# Shaping a minibinder against EntH, side chain by side chain

The target is the proofreading thioesterase EntH.

Target sequence: MMIWKRDLTLDELNATSQNTLVAHLGIVYTRLGDEVLEAEMPVDIRTHQPFGLLHGGASAALAETLGSMAGYLMTRDGQCVVGTELNATHHRAVSQGKVRGVCQPLHLGRQNQSWEITLFDEQGRRCCTCRLGTAVMG

Starting minibinder: MDTIRVEVDVYLKKGKFPKDDRALFTFKTKENKQLGIFFVKTAEGKTVTGTASFFYDPDYGDIFIEIVPTHKAMADLELEIKDVRIYLLN

Predicted complex (target, then binder):
């Protein structure tokens, strides 16, 4: 049972990324499920920190991207969202391959939303847990 | 810095949208900073209103509206902007 208020496709979601940080980091939306939005991000020179591991800030950027887009999908025509709060707890280092982000709702209010974003490595191990707060604008 | 709402009347003069895709419209500054977006589709000879809200700072200057292809068949569409309405929100 889909929760989303906008009927958009993955191609349409990915088109919004052009000429933004989202495309620069190589983030691609891969699944829009009933209550979930998923994306992948490469772990390579685009997202590495100085010692060859996935930058914690890149993980946070993936989480922000997922939560903000999920928030947008919960708005009606003419509305959008802005992030109000982001936290990230880093559990496991990742040095190569890709990470997969899974965004799910924690709270869907009229003016404020809260999202949980969990990142997994290619072995399915949790490497980061994030929470994003969003505010509806418009 | 203020929040604005922009309404754009989009007319499809000629062509037919792909079954699953809409036209993506973006609002950008002269420096190509993306401020807001909307998606619309409509039938030939019909007008639809796209609406977006976003922050505006006077330092941004002029705002430009751009169509971003979501499908290569979009190149065959003849779309016209018939009206643009801007509102301050607070």

Every structure and outcome here is a computational prediction, and none has been confirmed by experiment.

## The rim near Met137 and Asn19

Let's talk about F54Y, which adds a hydroxyl to Phe54, a residue on the binder's fourth strand that only grazes the target's Met137. Predicted binding hardly changes, so the starting design remains the running best. Tyr54 makes the same glancing contact, and its hydroxyl apparently finds no partner on the target.

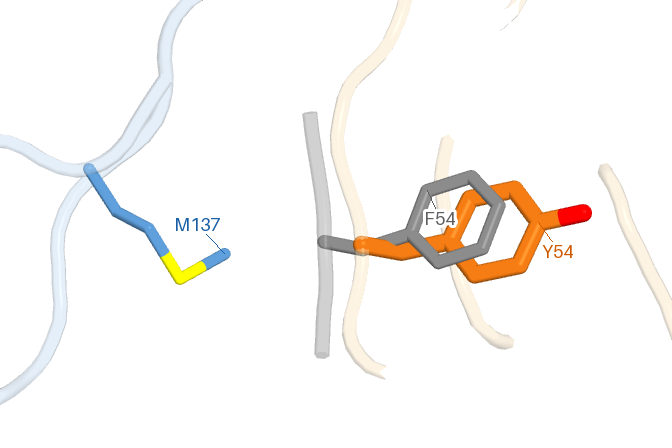
F54Y beside the target's Met137, with the old side chain in gray, the new one in orange and the target in blue. Each close-up shows one of several predicted models, with close polar atoms joined by dashes; the text follows the consensus of the predictions, so the two can differ.

N32Y puts an aromatic ring in a binder loop, where Asn32 brushes the target's Asn19. This variant is predicted to bind about as strongly as the running best and is set aside. The model cannot place Tyr32 reliably, which suggests that the ring has no settled resting place.

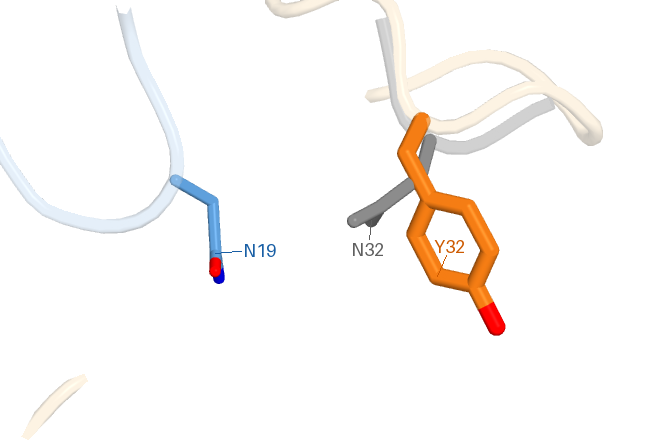
N32Y near the target's Asn19.

F54L returns to Phe54 and its faint contact with the target's Met137, this time with an aliphatic replacement. Following it, the modelled complex is about equally stable, and Phe54 stays. The position of Leu54 is uncertain. Since neither tyrosine nor leucine makes much difference, this side chain probably contributes little to the interface.

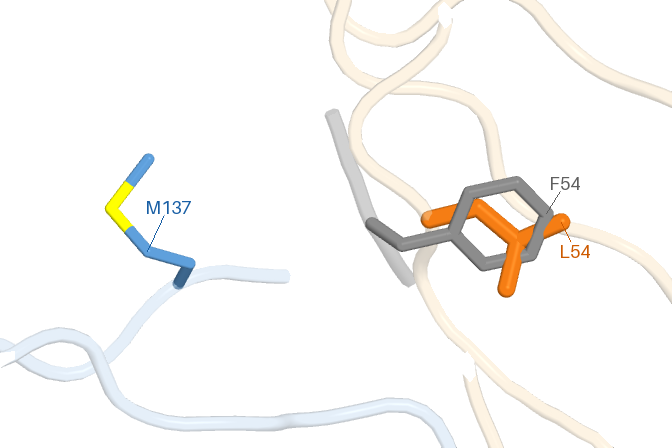
F54L beside the target's Met137.

T26I replaces Thr26, on the binder's second strand, which has no consistent contact with the target. The effect on predicted binding is positive, and the variant becomes the running best. Ile26 has no consistent partner in this model either. It keeps threonine's strand-friendly branched shape while being more hydrophobic, but the contacts do not explain the gain.

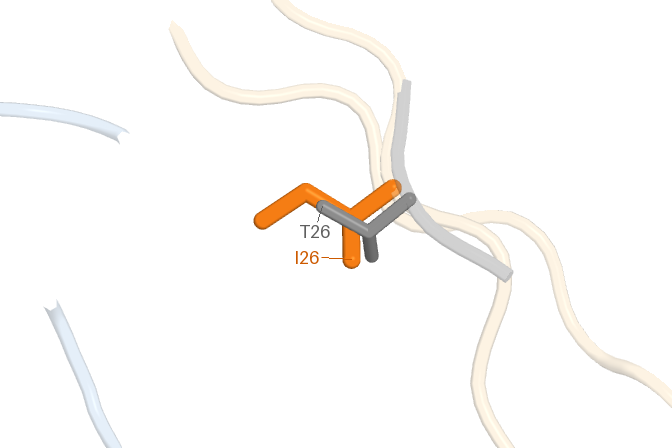
T26I on the binder, with no target residue close enough to be drawn.

## Facing the helix around Glu12

D21H removes a negative charge from a binder loop. Asp21 hydrogen-bonds to the target's Thr9 but lies close to two acidic target residues, Asp11 and Glu12. With D21H on the binder, predicted binding is up against the running best, and the replacement is carried forward.

His21 hydrogen-bonds to Asp11 and rests against Glu12, while the binder's Arg22 shifts its packing from Glu12 to the target's Leu8. A likely reason for the gain is that like-charge repulsion gives way to a favorable polar contact.

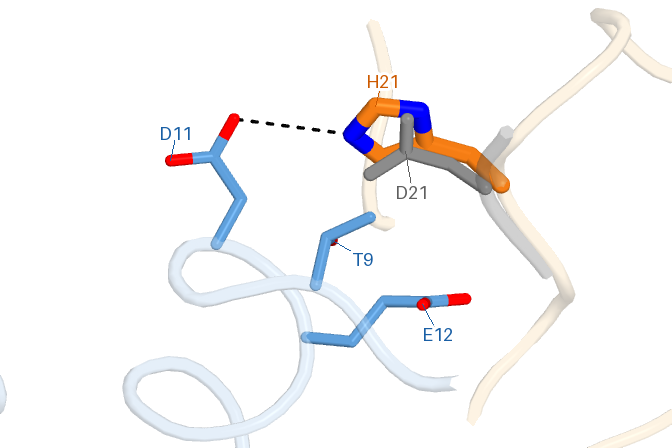
D21H with the target's Thr9, Asp11 and Glu12.

Let's talk about R22H, next door. The binder's Arg22 makes a salt bridge and a backbone hydrogen bond with the target's Glu12, lies against Leu8 and hydrogen-bonds to the backbone of Asp7. The replacement leaves predicted binding about where it was, so Arg22 stays.

His22 keeps the backbone bond to Glu12 and the Leu8 contact, and adds packing and another hydrogen bond with Glu12. Elsewhere, the binder's His21 settles against the target's Thr9, and its Leu89 leaves Gly138. The new contacts seem to make up for the lost ones, salt bridge included.

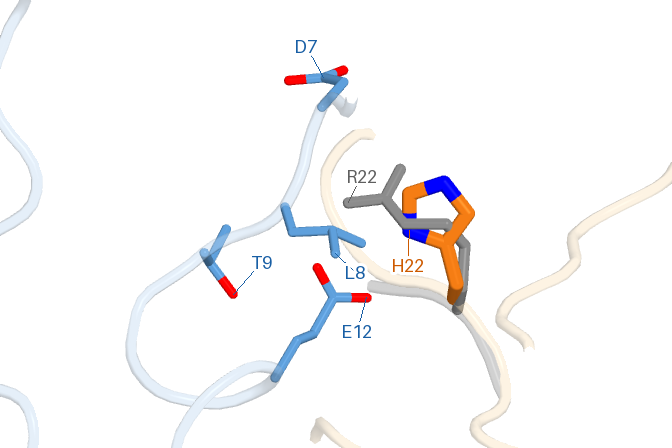
R22H with the target's Asp7, Leu8, Thr9 and Glu12.

L24K puts a positive charge on the binder's second strand, where Leu24 covers Ala15 and Thr16 of the target helix. This variant is expected to bind far less strongly and is dropped. Lys24 has no well-defined position in the model. Those small, uncharged target residues probably suit a hydrophobic partner and offer nothing to repay the cost of taking a charge out of water.

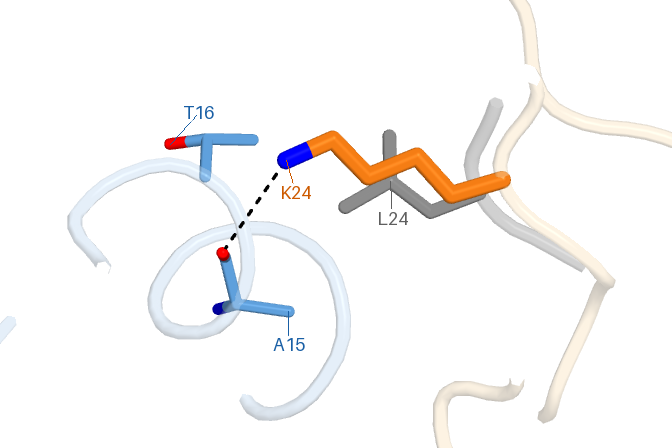
L24K opposite the target's Ala15 and Thr16.

H21N and R22N come together. The binder's His21 engages the target's Asp11 and Glu12, while Arg22 reaches Asp7, Leu8 and Glu12. Following the double replacement, the complex is predicted to be less stable, and neither change is kept.

Asn21 only skims the target's Thr9 and Glu12. Asn22 holds Glu12 through packing and hydrogen bonds but lacks the salt bridge and the Asp7 and Leu8 contacts. The binder's Phe39 does gain a contact with the target's Tyr72. The short amides may simply cover too little of this patch, though the loss cannot be assigned to either one.

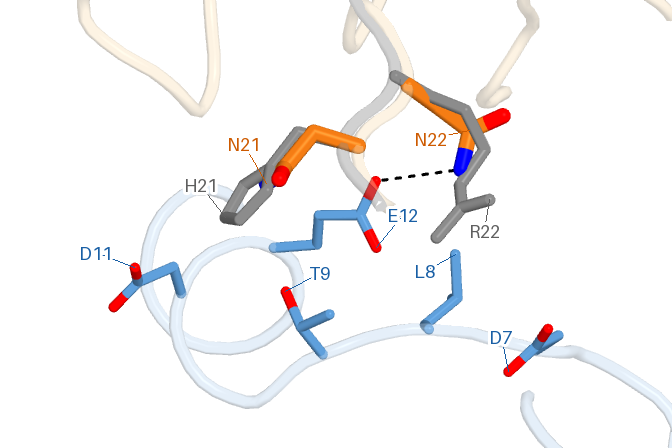
H21N and R22N with the target's Asp7, Leu8, Thr9, Asp11 and Glu12.

## Toward the target's C-terminus

T3L changes Thr3 on the binder's first strand, which leans on the target's Met137. Its computed effect on binding is positive, and Leu3 joins the running best. Leu3 meets the same methionine, while the binder's Phe55 loses its contact there. A larger, fully nonpolar side chain is plausibly a better match for methionine than threonine with its hydroxyl.

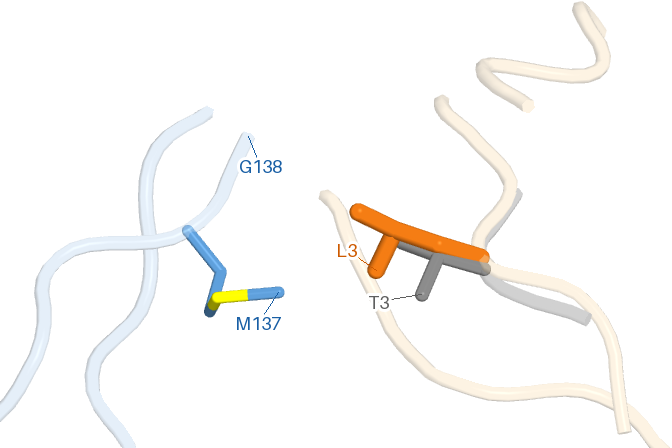
T3L beside the target's Met137 and Gly138.

S53W puts the largest side chain on the binder's fourth strand. Ser53 pairs backbone to backbone with the target's Gly78 and also hydrogen-bonds to that glycine's backbone through its side chain. With S53W on the binder, modelled binding is far below the running best, so Ser53 stays.

Trp53 still offers a hydrogen bond to Gly78 and reaches the target's Cys80 and Gly138. However, the backbone pairing with Gly78 disappears, both here and at the binder's Thr51. The binder's Ile37 and Leu89 also lose the target's Tyr72 and Gly138, respectively. The bulky ring probably pushes the strand away from the target loop.

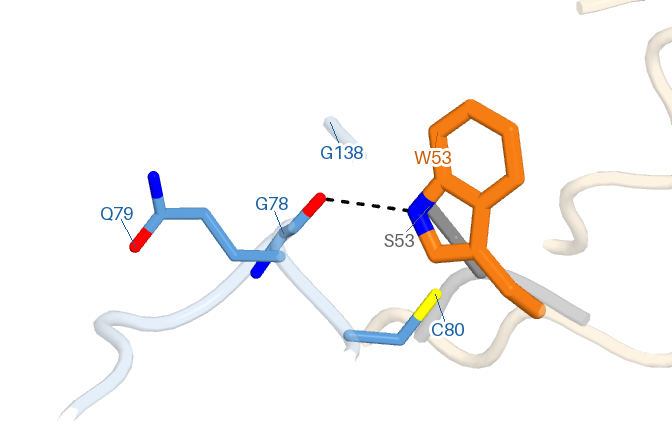
S53W with the target's Gly78, Gln79, Cys80 and Gly138.

Let's talk about N32G and L89E, made together in the binder's loops. Asn32 lightly touches the target's Asn19, and Leu89 sits against its terminal Gly138. The pair hurts predicted binding and is not kept.

Neither new residue holds a contact with the target. The binder's Gln34 also loses its hydrogen bond to the backbone of the target's Thr16, and Ser53 loses its backbone pairing with Gly78. Glycine may loosen its loop, or glutamate may be a poor substitute for a nonpolar contact, but this variant cannot separate the two.

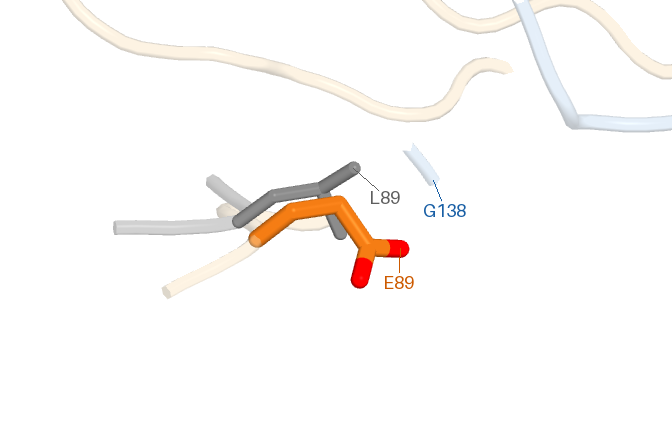
L89E beside the target's Gly138.

## Over Ala15, Thr16 and Tyr72

L24M offers the target's Ala15 and Thr16 a different hydrophobic side chain in place of the binder's Leu24. The variant is predicted to bind less strongly, and leucine stays. Met24 covers both residues, but the binder's Gln34 loses its hydrogen bond to the Thr16 backbone. Hydrophobicity alone appears insufficient: the longer, more flexible methionine may fit less neatly among its neighbors.

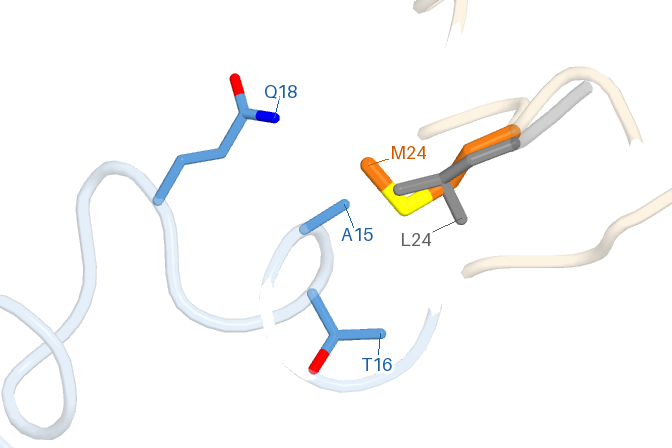
L24M with the target's Ala15, Thr16 and Gln18.

I37F and T51A alter the binder's third and fourth strands together. Ile37 lies against the target's Thr16 and Tyr72, while Thr51 touches Gly78 and pairs with its backbone. Following these replacements, the modelled complex is more stable, and both enter the running best.

Phe37 keeps the same partners, whereas Ala51 loses the backbone bond and only grazes the target's Asp77 and Gly78. The binder's Phe55 regains its contact with Met137. An aromatic ring may fill the space beside Tyr72 better, but neither replacement is tested alone, so the credit belongs to the pair.

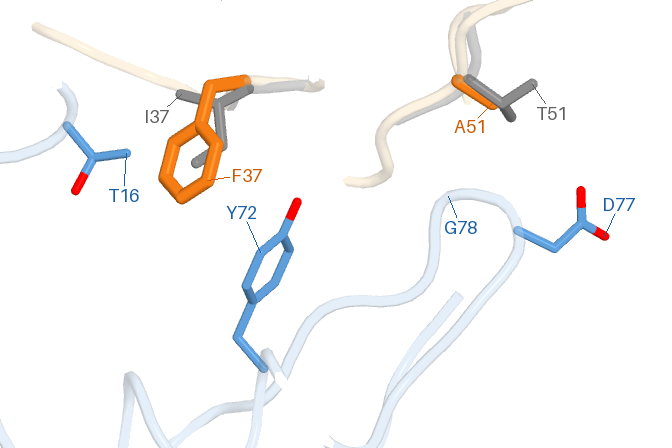
I37F and T51A with the target's Thr16, Tyr72, Asp77 and Gly78.

F39T shrinks Phe39, on the binder's third strand, whose ring spans the target's Leu8, Glu12 and Thr16. The effect on predicted binding is strongly negative, and Phe39 is retained.

Thr39 reaches only Leu8. In the binder's loop, His21 no longer rests on Glu12, and Arg22 loses both its Leu8 contact and its salt bridge. The ring therefore seems to do two jobs, covering the target helix and supporting the contacts of the nearby loop.

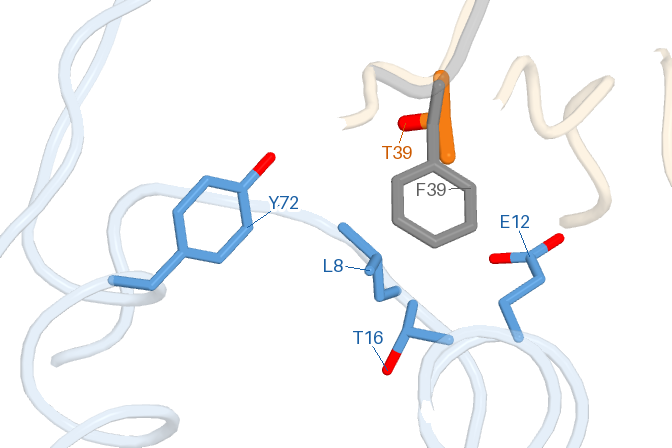
F39T with the target's Leu8, Glu12, Thr16 and Tyr72.

## The Gly78 loop and the helix face

R5K keeps a positive charge on the binder's first strand, where Arg5 hydrogen-bonds to the backbone of the target's Asp77. With R5K on the binder, computed binding is flat against the running best, which keeps arginine. Lys5 gives up the hydrogen bond and lies against the target's Gly78 instead, suggesting that either long, basic side chain can serve here.

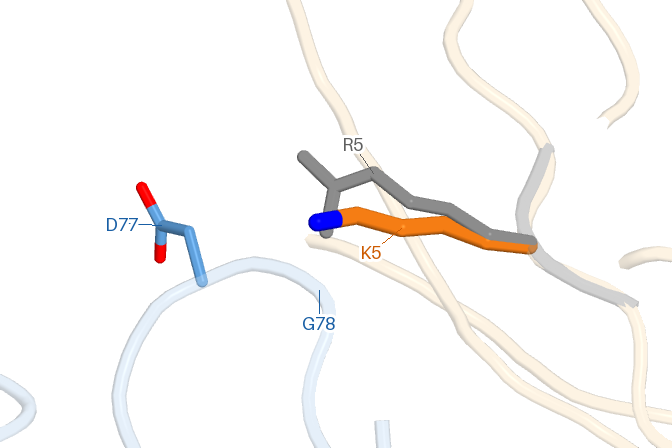
R5K beside the target's Asp77 and Gly78.

Let's talk about L24E, which places a negative charge where the binder's Leu24 covers the target's Ala15 and Thr16. It sharply reduces predicted binding and is discarded.

Glu24 scarcely reaches either residue. The binder also loses the packing of His21 on Glu12, the hydrogen bond from Gln34 to Thr16, and a contact that Ile26 by now makes with the target's Gln18. A new salt bridge from Arg22 to the target's Asp7 does not compensate. As lysine also fares badly, this patch seems to disfavor a charge of either sign.

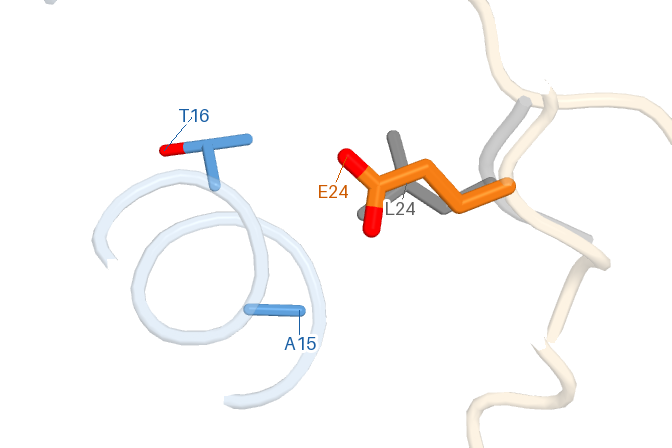
L24E opposite the target's Ala15 and Thr16.

R22F substitutes a nonpolar ring for the binder's Arg22, which touches the target's Leu8 and makes polar bonds with Asp7 and Glu12. This variant is expected to bind less strongly, so Arg22 stays.

Phe22 lies against Leu8 and Glu12 and keeps the backbone hydrogen bond, but its side chain can form neither the salt bridge nor the bond to Asp7. The binder's His21 loses its packing on Glu12, and its Asp20 ends up near the like-charged Asp7. Given that histidine is tolerated, the problem is probably the missing polar groups more than the ring shape.

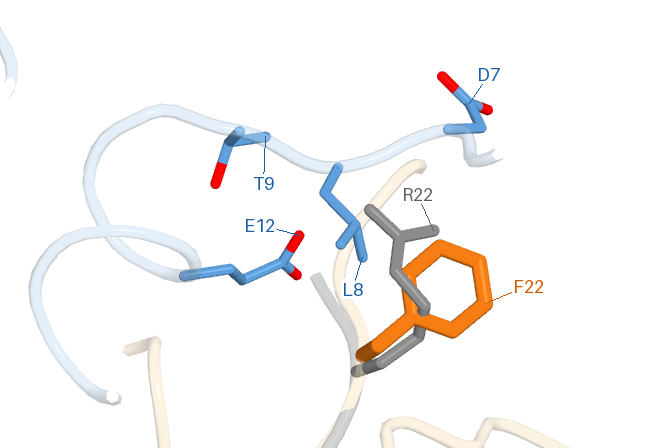
R22F with the target's Asp7, Leu8, Thr9 and Glu12.

L24I swaps the binder's Leu24, over the target's Ala15 and Thr16, for its isomer. Following this replacement, the complex is computed to be less stable, and leucine is kept. Ile24 holds Ala15 but misses Thr16, while the binder's His21 and Gln34 lose their packing on the target's Glu12 and Thr20, respectively. Branching closer to the backbone likely prevents isoleucine from covering the same surface.

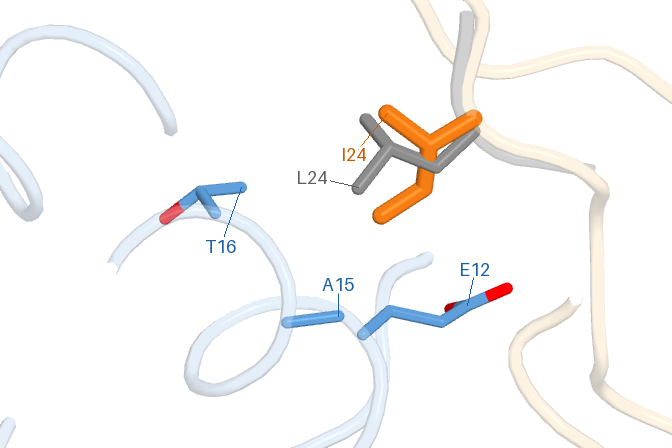
L24I with the target's Glu12, Ala15 and Thr16.

S53Y places a tyrosine where the binder's Ser53 bonds to the target's Gly78 through both backbone and side chain. The predicted effect on binding is strongly negative, and the running best is unchanged.

Tyr53 touches the target's Gly78, Gln79, Cys80 and Gly138 but makes none of serine's hydrogen bonds. The binder's Arg5 gains a bond to the Gly78 backbone, while Phe55 and Leu89 lose the target's Met137 and Gly138. As with tryptophan, extra contact surface apparently cannot replace a close backbone pairing.

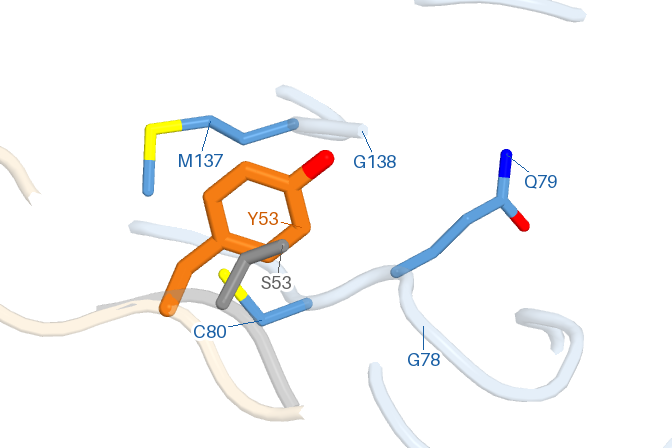
S53Y with the target's Gly78, Gln79, Cys80, Met137 and Gly138.

## The whole interface

The best design overall carries T3L, D21H, T26I, I37F and T51A. It is predicted to bind far better than the start, and its interface is modelled with confidence.

Its sequence: MDLIRVEVDVYLKKGKFPKDHRALFIFKTKENKQLGFFFVKTAEGKTVTGAASFFYDPDYGDIFIEIVPTHKAMADLELEIKDVRIYLLN

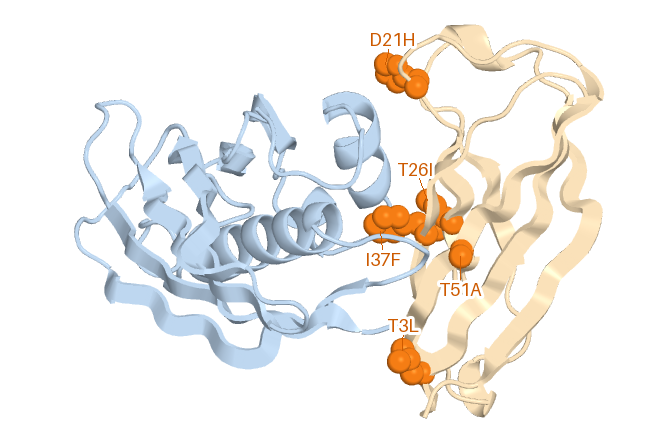
The final complex, with the target in pale blue, the binder in pale orange and the side chains that differ from the start as orange spheres.

What does EntH want from a binder? The predictions favor a well-fitted hydrophobic surface over the target's Leu8, Ala15, Thr16 and Tyr72. On the binder, that means a large ring at position 39, where threonine is very costly, and leucine at 24, where methionine and isoleucine fall short and either charge does much worse. Phe37 extends this surface and is favored together with Ala51. Nonpolar side chains also suit the margins, with Leu3 on the target's Met137 and Ile26 beside its Gln18.

Opposite the target's acidic Asp7, Asp11 and Glu12, the predictions favor hydrogen-bond donors with some reach: histidine at binder position 21, and arginine or histidine at 22. They disfavor aspartate at 21, phenylalanine at 22 and asparagine at both together.

At the target's Gly78, the models favor a small serine at binder position 53, which appears to let the two backbones meet, and bulky aromatics there are best avoided. So is the combination of Gly32 and Glu89, while binder positions 5 and 54 tolerate the replacements tried. The largest predicted penalties come from disturbing the binder's Leu24, Phe39 and Ser53, making these the first residues to preserve.